Fitting a minibinder to a WXG100 protein

The surface this binder covers is a strip of mostly hydrophobic side chains running along the target's helices, with charged residues at its edges and a loop at one end. It belongs to a WXG100 family type VII secretion target from Propioniciclava. Every structure and outcome below is a computed prediction, not a laboratory measurement.

Target sequence: RKGPPGIINEQAKEHPLMSGMVGMDIAGVRQLSKLMLTKADEIDNAAKQITKQLNSVKWVGNDAQRFRNDWNGRHAAALRNVCDELRTAGKQAAKDADEQEKASA

Starting binder, 73 residues: VKKRKSKAEREAIALALEELIEEAEESTGQDLEPDMVFEGDDLTITPADPDSGVAQYLARQLEAVYRRAMEAQ

Computed backbone of the complex, before any changes:
């Protein structure tokens, strides 16, 4: 390894996020993992309930159609995107905690 | 000017992350109170305690979550 002096990227390249935080509280990181996954499920379920209710309620007119189009095409997608990324981050946090625990066992 | 998420979409994503931080504070009993600065498609989170490894980890994860959620279709 050459050891180039890259400021931010150097630490990310040599030290995974977990390693760059040596001494990380394993239990704390596991708690964060569960919170991220739980929050993603909560947001996902709320978005699904809104979509279901919009599809079943008798609301007509141009305003109703515009809101359905905006919700189905933009808002629900934005919420799903953040849910997906939270799930990715939560799974990574669980893996980071597991790897740290094995190294500390 | 390129196609980007609307203000409403950004606000929904930002609210979800702010709620997660509030839940983390309640669950851990810690006063995290990070500074969150939204600059377009980027989020910068500065933990109140910069020496807390858990808070720094959370900050970096949520910054990445925000950026990726803003980039996704």
């Amino acid at each position: 390894r050459k050891g180039p002096p890259g400021i931010i990227n150097e630490q990310a390249k040599e030290h995974p996020l977990m390693s760059g935080m040596v001494g990380m509280d394993i239990a704390g990181v596991r708690q964060l993992s569960k919170l991220m996954l739980t929050k993603a499920d909560e947001i996902d379920n709320a978005a699904k309930q809104i979509t279901k209710q919009l599809n079943s309620v008798k609301w007509v007119g141009n305003d109703a159609q515009r809101f359905r189009n905006d919700w189905n095409g933009r808002h629900a997608a934005a919420l799903r995107n953040v849910c997906d990324e939270l799930r990715t981050a939560g799974k990574q946090a669980a893996k980071d905690a597991d790897e740290q625990e094995k190294a500390s066992a | 000017v390129k196609k980007r998420k609307s203000k409403a979409e950004r606000e929904a994503i930002a609210l979800a992350l702010e709620e997660l931080i509030e839940e983390a504070e309640e669950s851990t009993g810690q006063d995290l109170e990070p500074d969150m600065v939204f600059e377009g498609d980027d989020l910068t989170i500065t933990p109140a305690d910069p020496d807390s490894g858990v808070a720094q980890y959370l900050a970096r994860q949520l910054e990445a979550v925000y950026r990726r959620a803003m980039e996704a279709q």

The binder lays two helices across this strip. Each variant is made from, and compared with, the best design so far, called the incumbent.

1. What do E23L and Q73E do together? Prediction: the variant is expected to bind much more weakly. In the incumbent, Glu23 on the first helix forms a salt bridge with target Lys39, and the terminal Gln73 grazes target Ala77 and Asn81. The variant cannot be placed reliably on the target, so its contacts are unknown and neither mutation can be singled out.

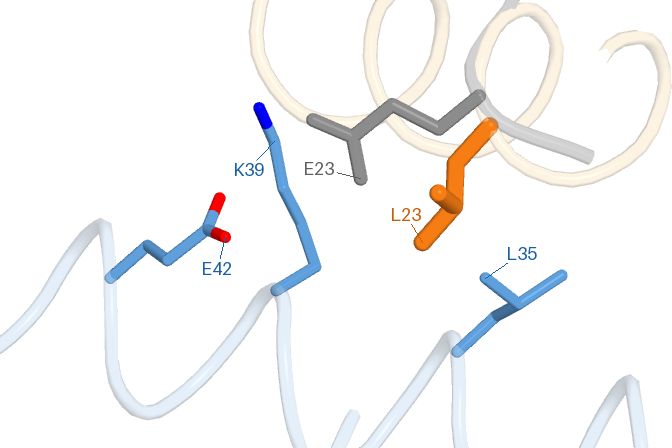
E23L, overlaid on the earlier design's pose, with the old side chain in gray, the new one in orange, and target Leu35, Lys39 and Glu42 in blue. Throughout, dashed lines are the polar contacts of just the one model drawn; the discussion ignores those that don't recur across predictions.

2. How does Q56D, on the second helix, fare? Prediction: modelled binding is improved, and the variant becomes the incumbent. Neither glutamine nor aspartate keeps a steady contact with the target here, and neighboring binder Tyr57 stops packing against target Met21. The contacts do not explain the gain.

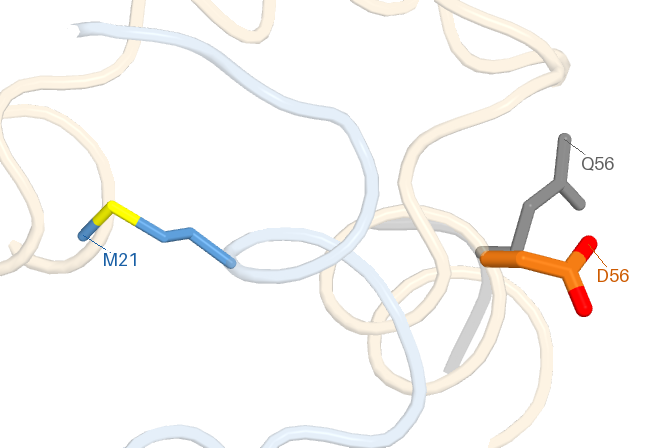
Q56D, shown with target Met21.

3. What happens with L20F and A69L, one on each helix? Prediction: computed binding is greatly reduced. Binder Leu20 rests against target Met36 and Lys39, and binder Ala69 against target Asn81 and Val82. With both enlarged, no dependable arrangement of the complex emerges. Crowding at either site is a plausible cause, and the incumbent stays.

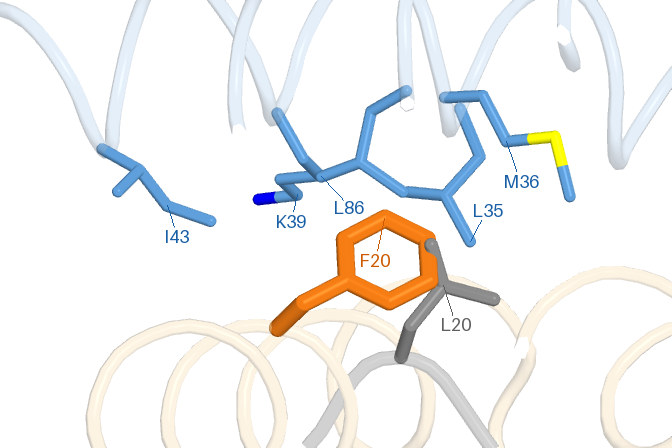
L20F among target Leu35, Met36, Lys39, Ile43 and Leu86.

4. What about A12I and V54L, again one on each helix? Prediction: this pair is expected to bind more tightly, and both mutations are kept. Where binder Ala12 only brushes target Leu79, isoleucine packs against both Leu79 and His75. Binder Leu54 keeps the valine's contacts with target Gly28 and Leu32 and here trades Asp25 for Val29. Either larger side chain may fill spare hydrophobic space, and the gain comes despite a lost salt bridge between binder Glu19 and target Lys39.

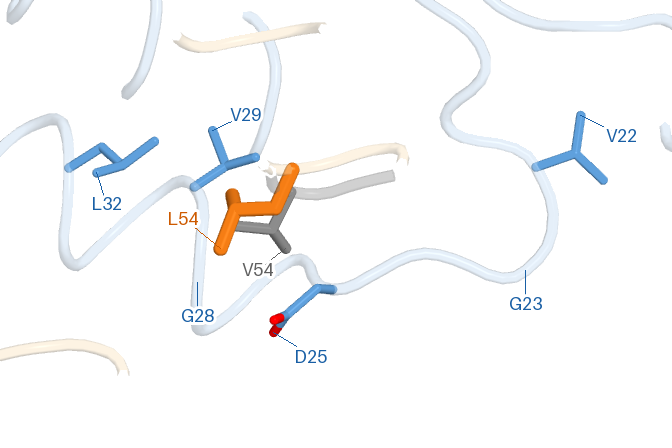
V54L with nearby target residues, including Asp25, Gly28, Val29 and Leu32.

5. Does Q61I, on the second helix, make a difference? Prediction: modelled binding is essentially unchanged. Binder Gln61 lightly touches target Met36, Ala89 and Asp96, whereas isoleucine settles against the first two. The added hydrophobic contact brings no evident advantage, so glutamine remains.

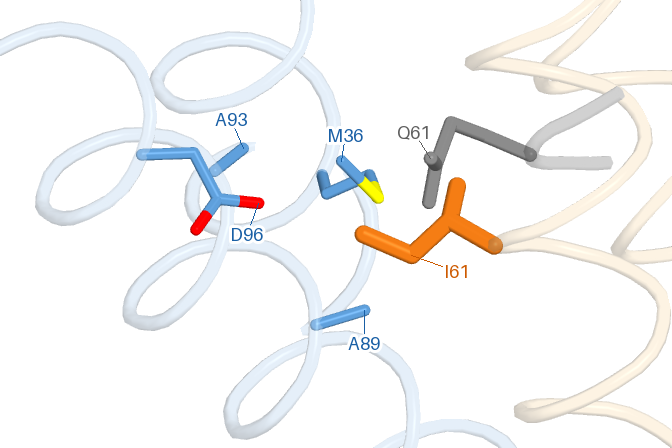
Q61I facing target Met36, Ala89, Ala93 and Asp96.

6. What follows from combining I12A with A69V? Prediction: the variant is expected to bind far more weakly and is dropped. Returning binder position 12 to alanine gives up the packing on target His75 and most of the contact with Leu79. Binder Val69 adds target Glu85 to its neighbors Asn81 and Val82, but binder Ala16 comes away from target Val82, and binder Leu20 from target Leu35. A gap at one site and extra bulk at the other may unsettle the helices.

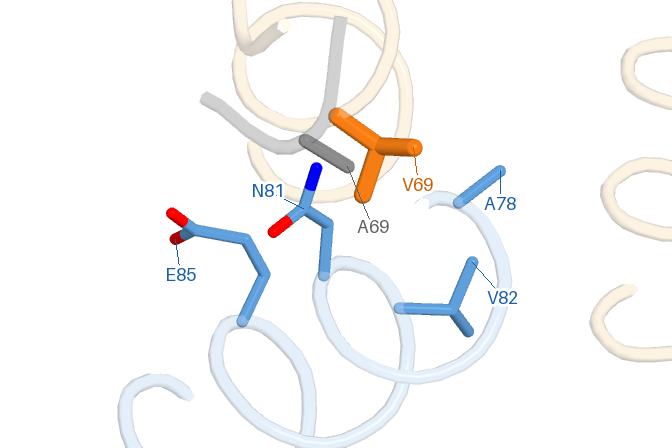
A69V beside target Ala78, Asn81, Val82 and Glu85.

7. How do S52N and G53P play out where the second helix begins? Prediction: computed binding is improved, making this the new incumbent. Binder position 52, in the loop, has no lasting target contact as either residue. Pro53, unlike the glycine it replaces, packs against Gly23 in the target's loop. Proline also restricts the backbone and often suits the start of a helix, which may help, though the two mutations are not separated here.

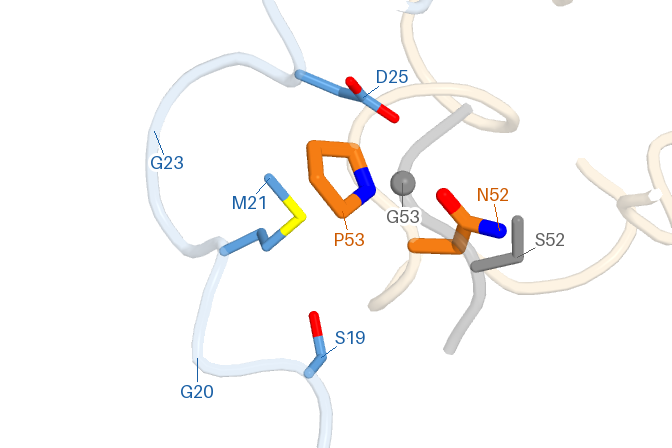
G53P and S52N near target Ser19, Gly20, Met21, Gly23 and Asp25.

8. What does P53A do on its own? Prediction: the mutation is expected to be harmless, though it is not adopted. Alanine only skims target Gly23, Met24 and Asp25, in place of proline's firmer contact with Gly23. This suggests that the previous gain does not depend on the proline ring or its packing.

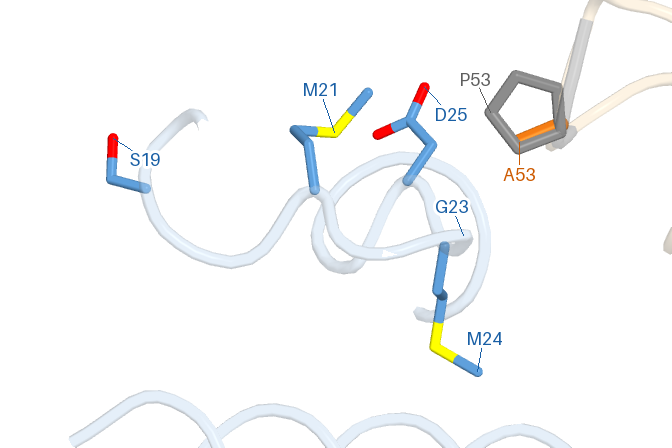
P53A alongside target Ser19, Met21, Gly23, Met24 and Asp25.

9. What is the effect of V65L and A72P, toward the binder's C-terminus? Prediction: modelled binding is reduced, so neither is kept. Binder Leu65 meets target Glu85 and Leu86 just as valine does, while Pro72 loses the alanine's contact with target Asn81. The first helix also loses packing against target Arg74, His75 and Val82, hinting that this end of the binder sits differently.

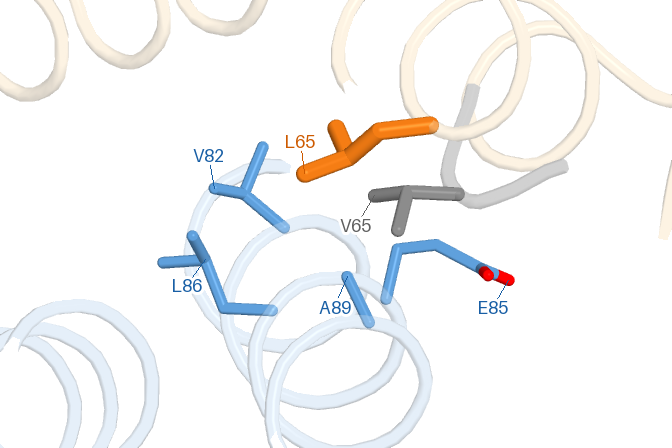
V65L with target Val82, Glu85, Leu86 and Ala89.

10. Where do two new charges, S6D and Q61K, lead? Prediction: the pair is expected to be harmful, and the incumbent stands. Binder Lys61 turns a light touch on target Asp96 into a salt bridge, while Asp6 loses the serine's faint contact with target Arg74. An exposed salt bridge often barely repays the cost of displacing water, but these contacts do not reveal which mutation hurts.

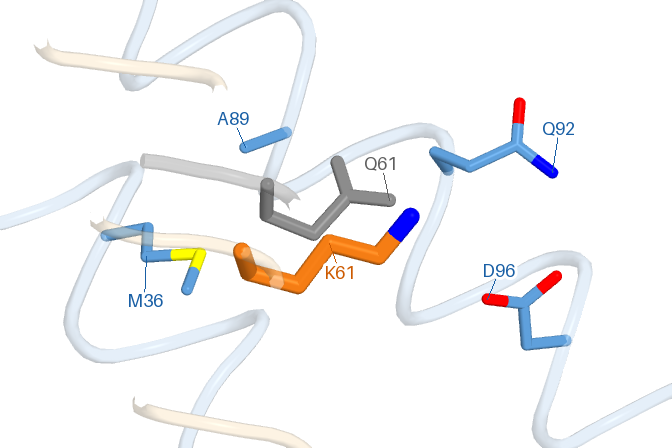
Q61K opposite target Met36, Ala89, Gln92 and Asp96.

11. What if I12A and P53G restore two starting residues? Prediction: the variant is expected to bind more weakly and is set aside. Binder Ala12 again leaves target His75 and scarcely reaches Leu79, and binder Gly53 lets go of target Gly23. Both variants carrying I12A fall behind, which is consistent with useful packing by isoleucine, although neither tests it alone.

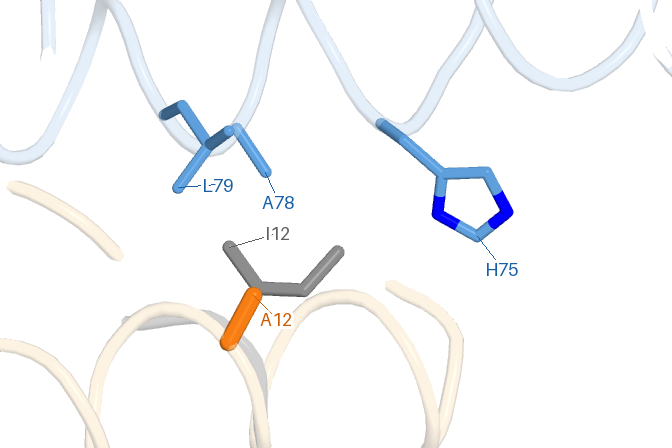
I12A next to target His75, Ala78 and Leu79.

12. How does the binder respond to K5Y with A69V? Prediction: computed binding is reduced, and both mutations are discarded. Binder Lys5 hardly reaches target Asn81, whereas tyrosine hydrogen-bonds to it and lies against target Ala78. Binder Val69 gains target Glu85 but loses Asn81, and binder Ala16 again parts from target Val82. Position 69 may have little room beyond a methyl group.

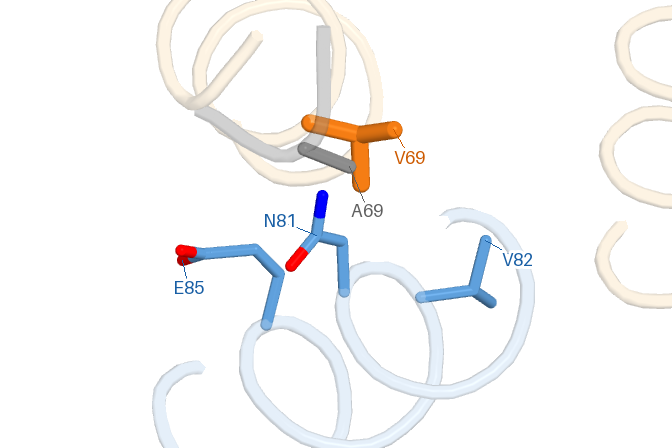
A69V with target Asn81, Val82 and Glu85.

13. What comes of two aromatic mutations on the first helix, L17F and A24Y? Prediction: they are expected to be very harmful, and neither is retained. Binder Ala24 just touches target Leu32 and Leu35, while tyrosine packs against both and against Gln31, and hydrogen-bonds to the backbone of target Gly28. Binder Phe17 keeps the leucine's slight contact with target Val82 but not with Leu86. Packing on target Lys39, Arg74 and Val82 is lost elsewhere along the helix, so the rings may be wedging it out of position.

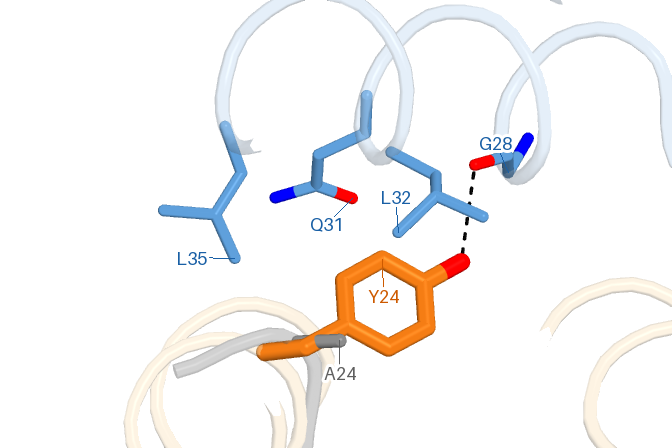
A24Y amid target Gly28, Gln31, Leu32 and Leu35.

14. What does L58Y do on the second helix? Prediction: modelled binding is sharply reduced, so leucine stays. Both side chains lie against target Leu32, but with tyrosine, binder Ser27 loses a hydrogen bond to target Gln31 and binder Arg68 loses its salt bridge to target Glu85. A larger, rigid side chain with a polar tip probably fits this hydrophobic spot poorly.

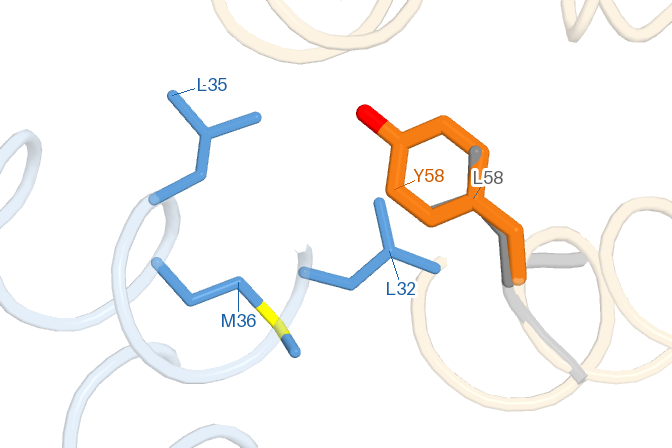
L58Y near target Leu32, Leu35 and Met36.

15. How do L20I and A24G compare with the incumbent? Prediction: computed binding is about the same, and the incumbent is retained. Binder Ile20 adds target Lys39 and Leu86 to the leucine's partners, Leu35 and Met36. Binder Gly24, like alanine, just grazes target Leu32 and Leu35. Losses elsewhere, including a hydrogen bond from binder Ser27 to target Gln31, may offset the wider packing.

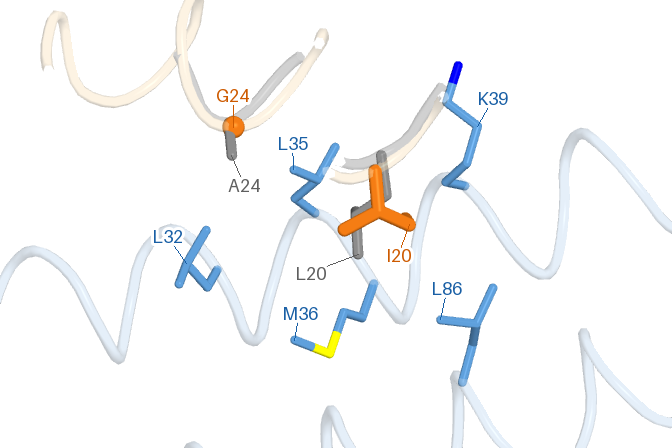
L20I and A24G with target Leu32, Leu35, Met36, Lys39 and Leu86.

16. What results from E23V and Q73N? Prediction: the pair is expected to be harmless, but it does not displace the incumbent. Binder Val23 gives up the salt bridge to target Lys39, escapes the like charge of target Glu42, and packs against target Leu35 and Lys39. Binder Glu19 pairs with that lysine instead, which may compensate. Binder Asn73 touches target Asn81 as lightly as glutamine does.

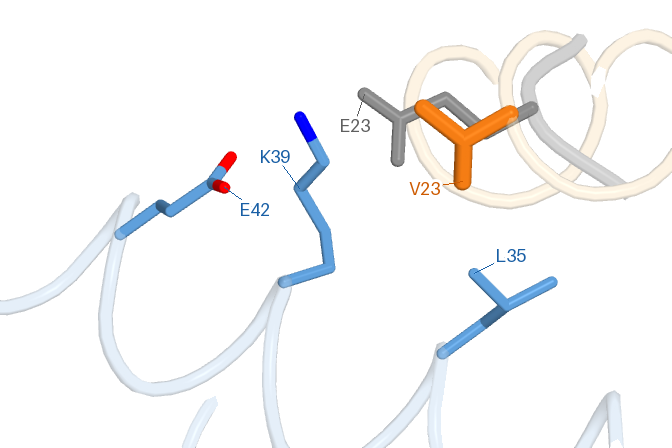
E23V beside target Leu35, Lys39 and Glu42.

The best design overall is variant 7, which carries A12I, S52N, G53P, V54L and Q56D. It is predicted to bind much more tightly than the starting binder, and its interface is modelled with confidence.

Final sequence: VKKRKSKAEREIIALALEELIEEAEESTGQDLEPDMVFEGDDLTITPADPDNPLADYLARQLEAVYRRAMEAQ

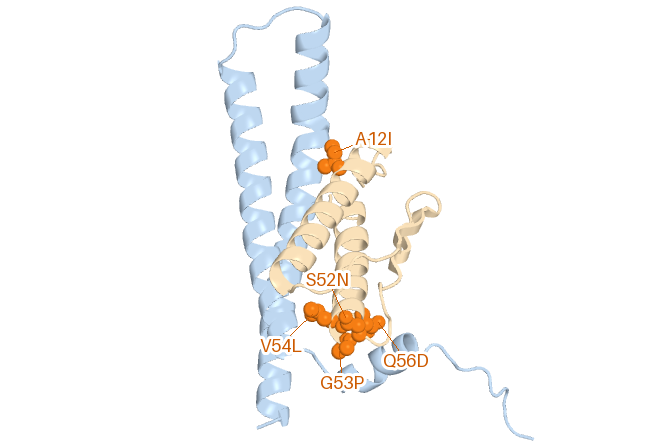
The whole final complex, with the target in pale blue, the binder in pale orange, and side chains that differ from the start as orange spheres.

For this target, the predictions favor medium-sized aliphatic side chains along the hydrophobic strip. On the first helix, binder Ile12 covers target His75 and Leu79, binder Ile13 and Ala16 meet target Val82, and leucine or isoleucine at position 20 covers target Leu35 and Met36. On the second, binder Leu54 and Leu58 share target Leu32, and binder Val65 meets target Leu86. Proline or alanine serves at position 53, and aspartate is favored at 56 for reasons the contacts do not show.

Polar groups line the edges, pairing binder Glu9 with target Arg74, Ser27 with target Gln31, Tyr57 with target Asp96, and Arg68 with target Glu85, though none of these binder positions is varied. The salt bridge from binder Glu23 appears replaceable.

The predictions argue most directly against tyrosine at binder position 58. On the evidence of paired mutations, they also disfavor enlarging Ala69 and placing aromatic rings at 17, 20 or 24. They favor side chains that fill the available space while leaving both helices seated, since a new contact often comes with losses elsewhere.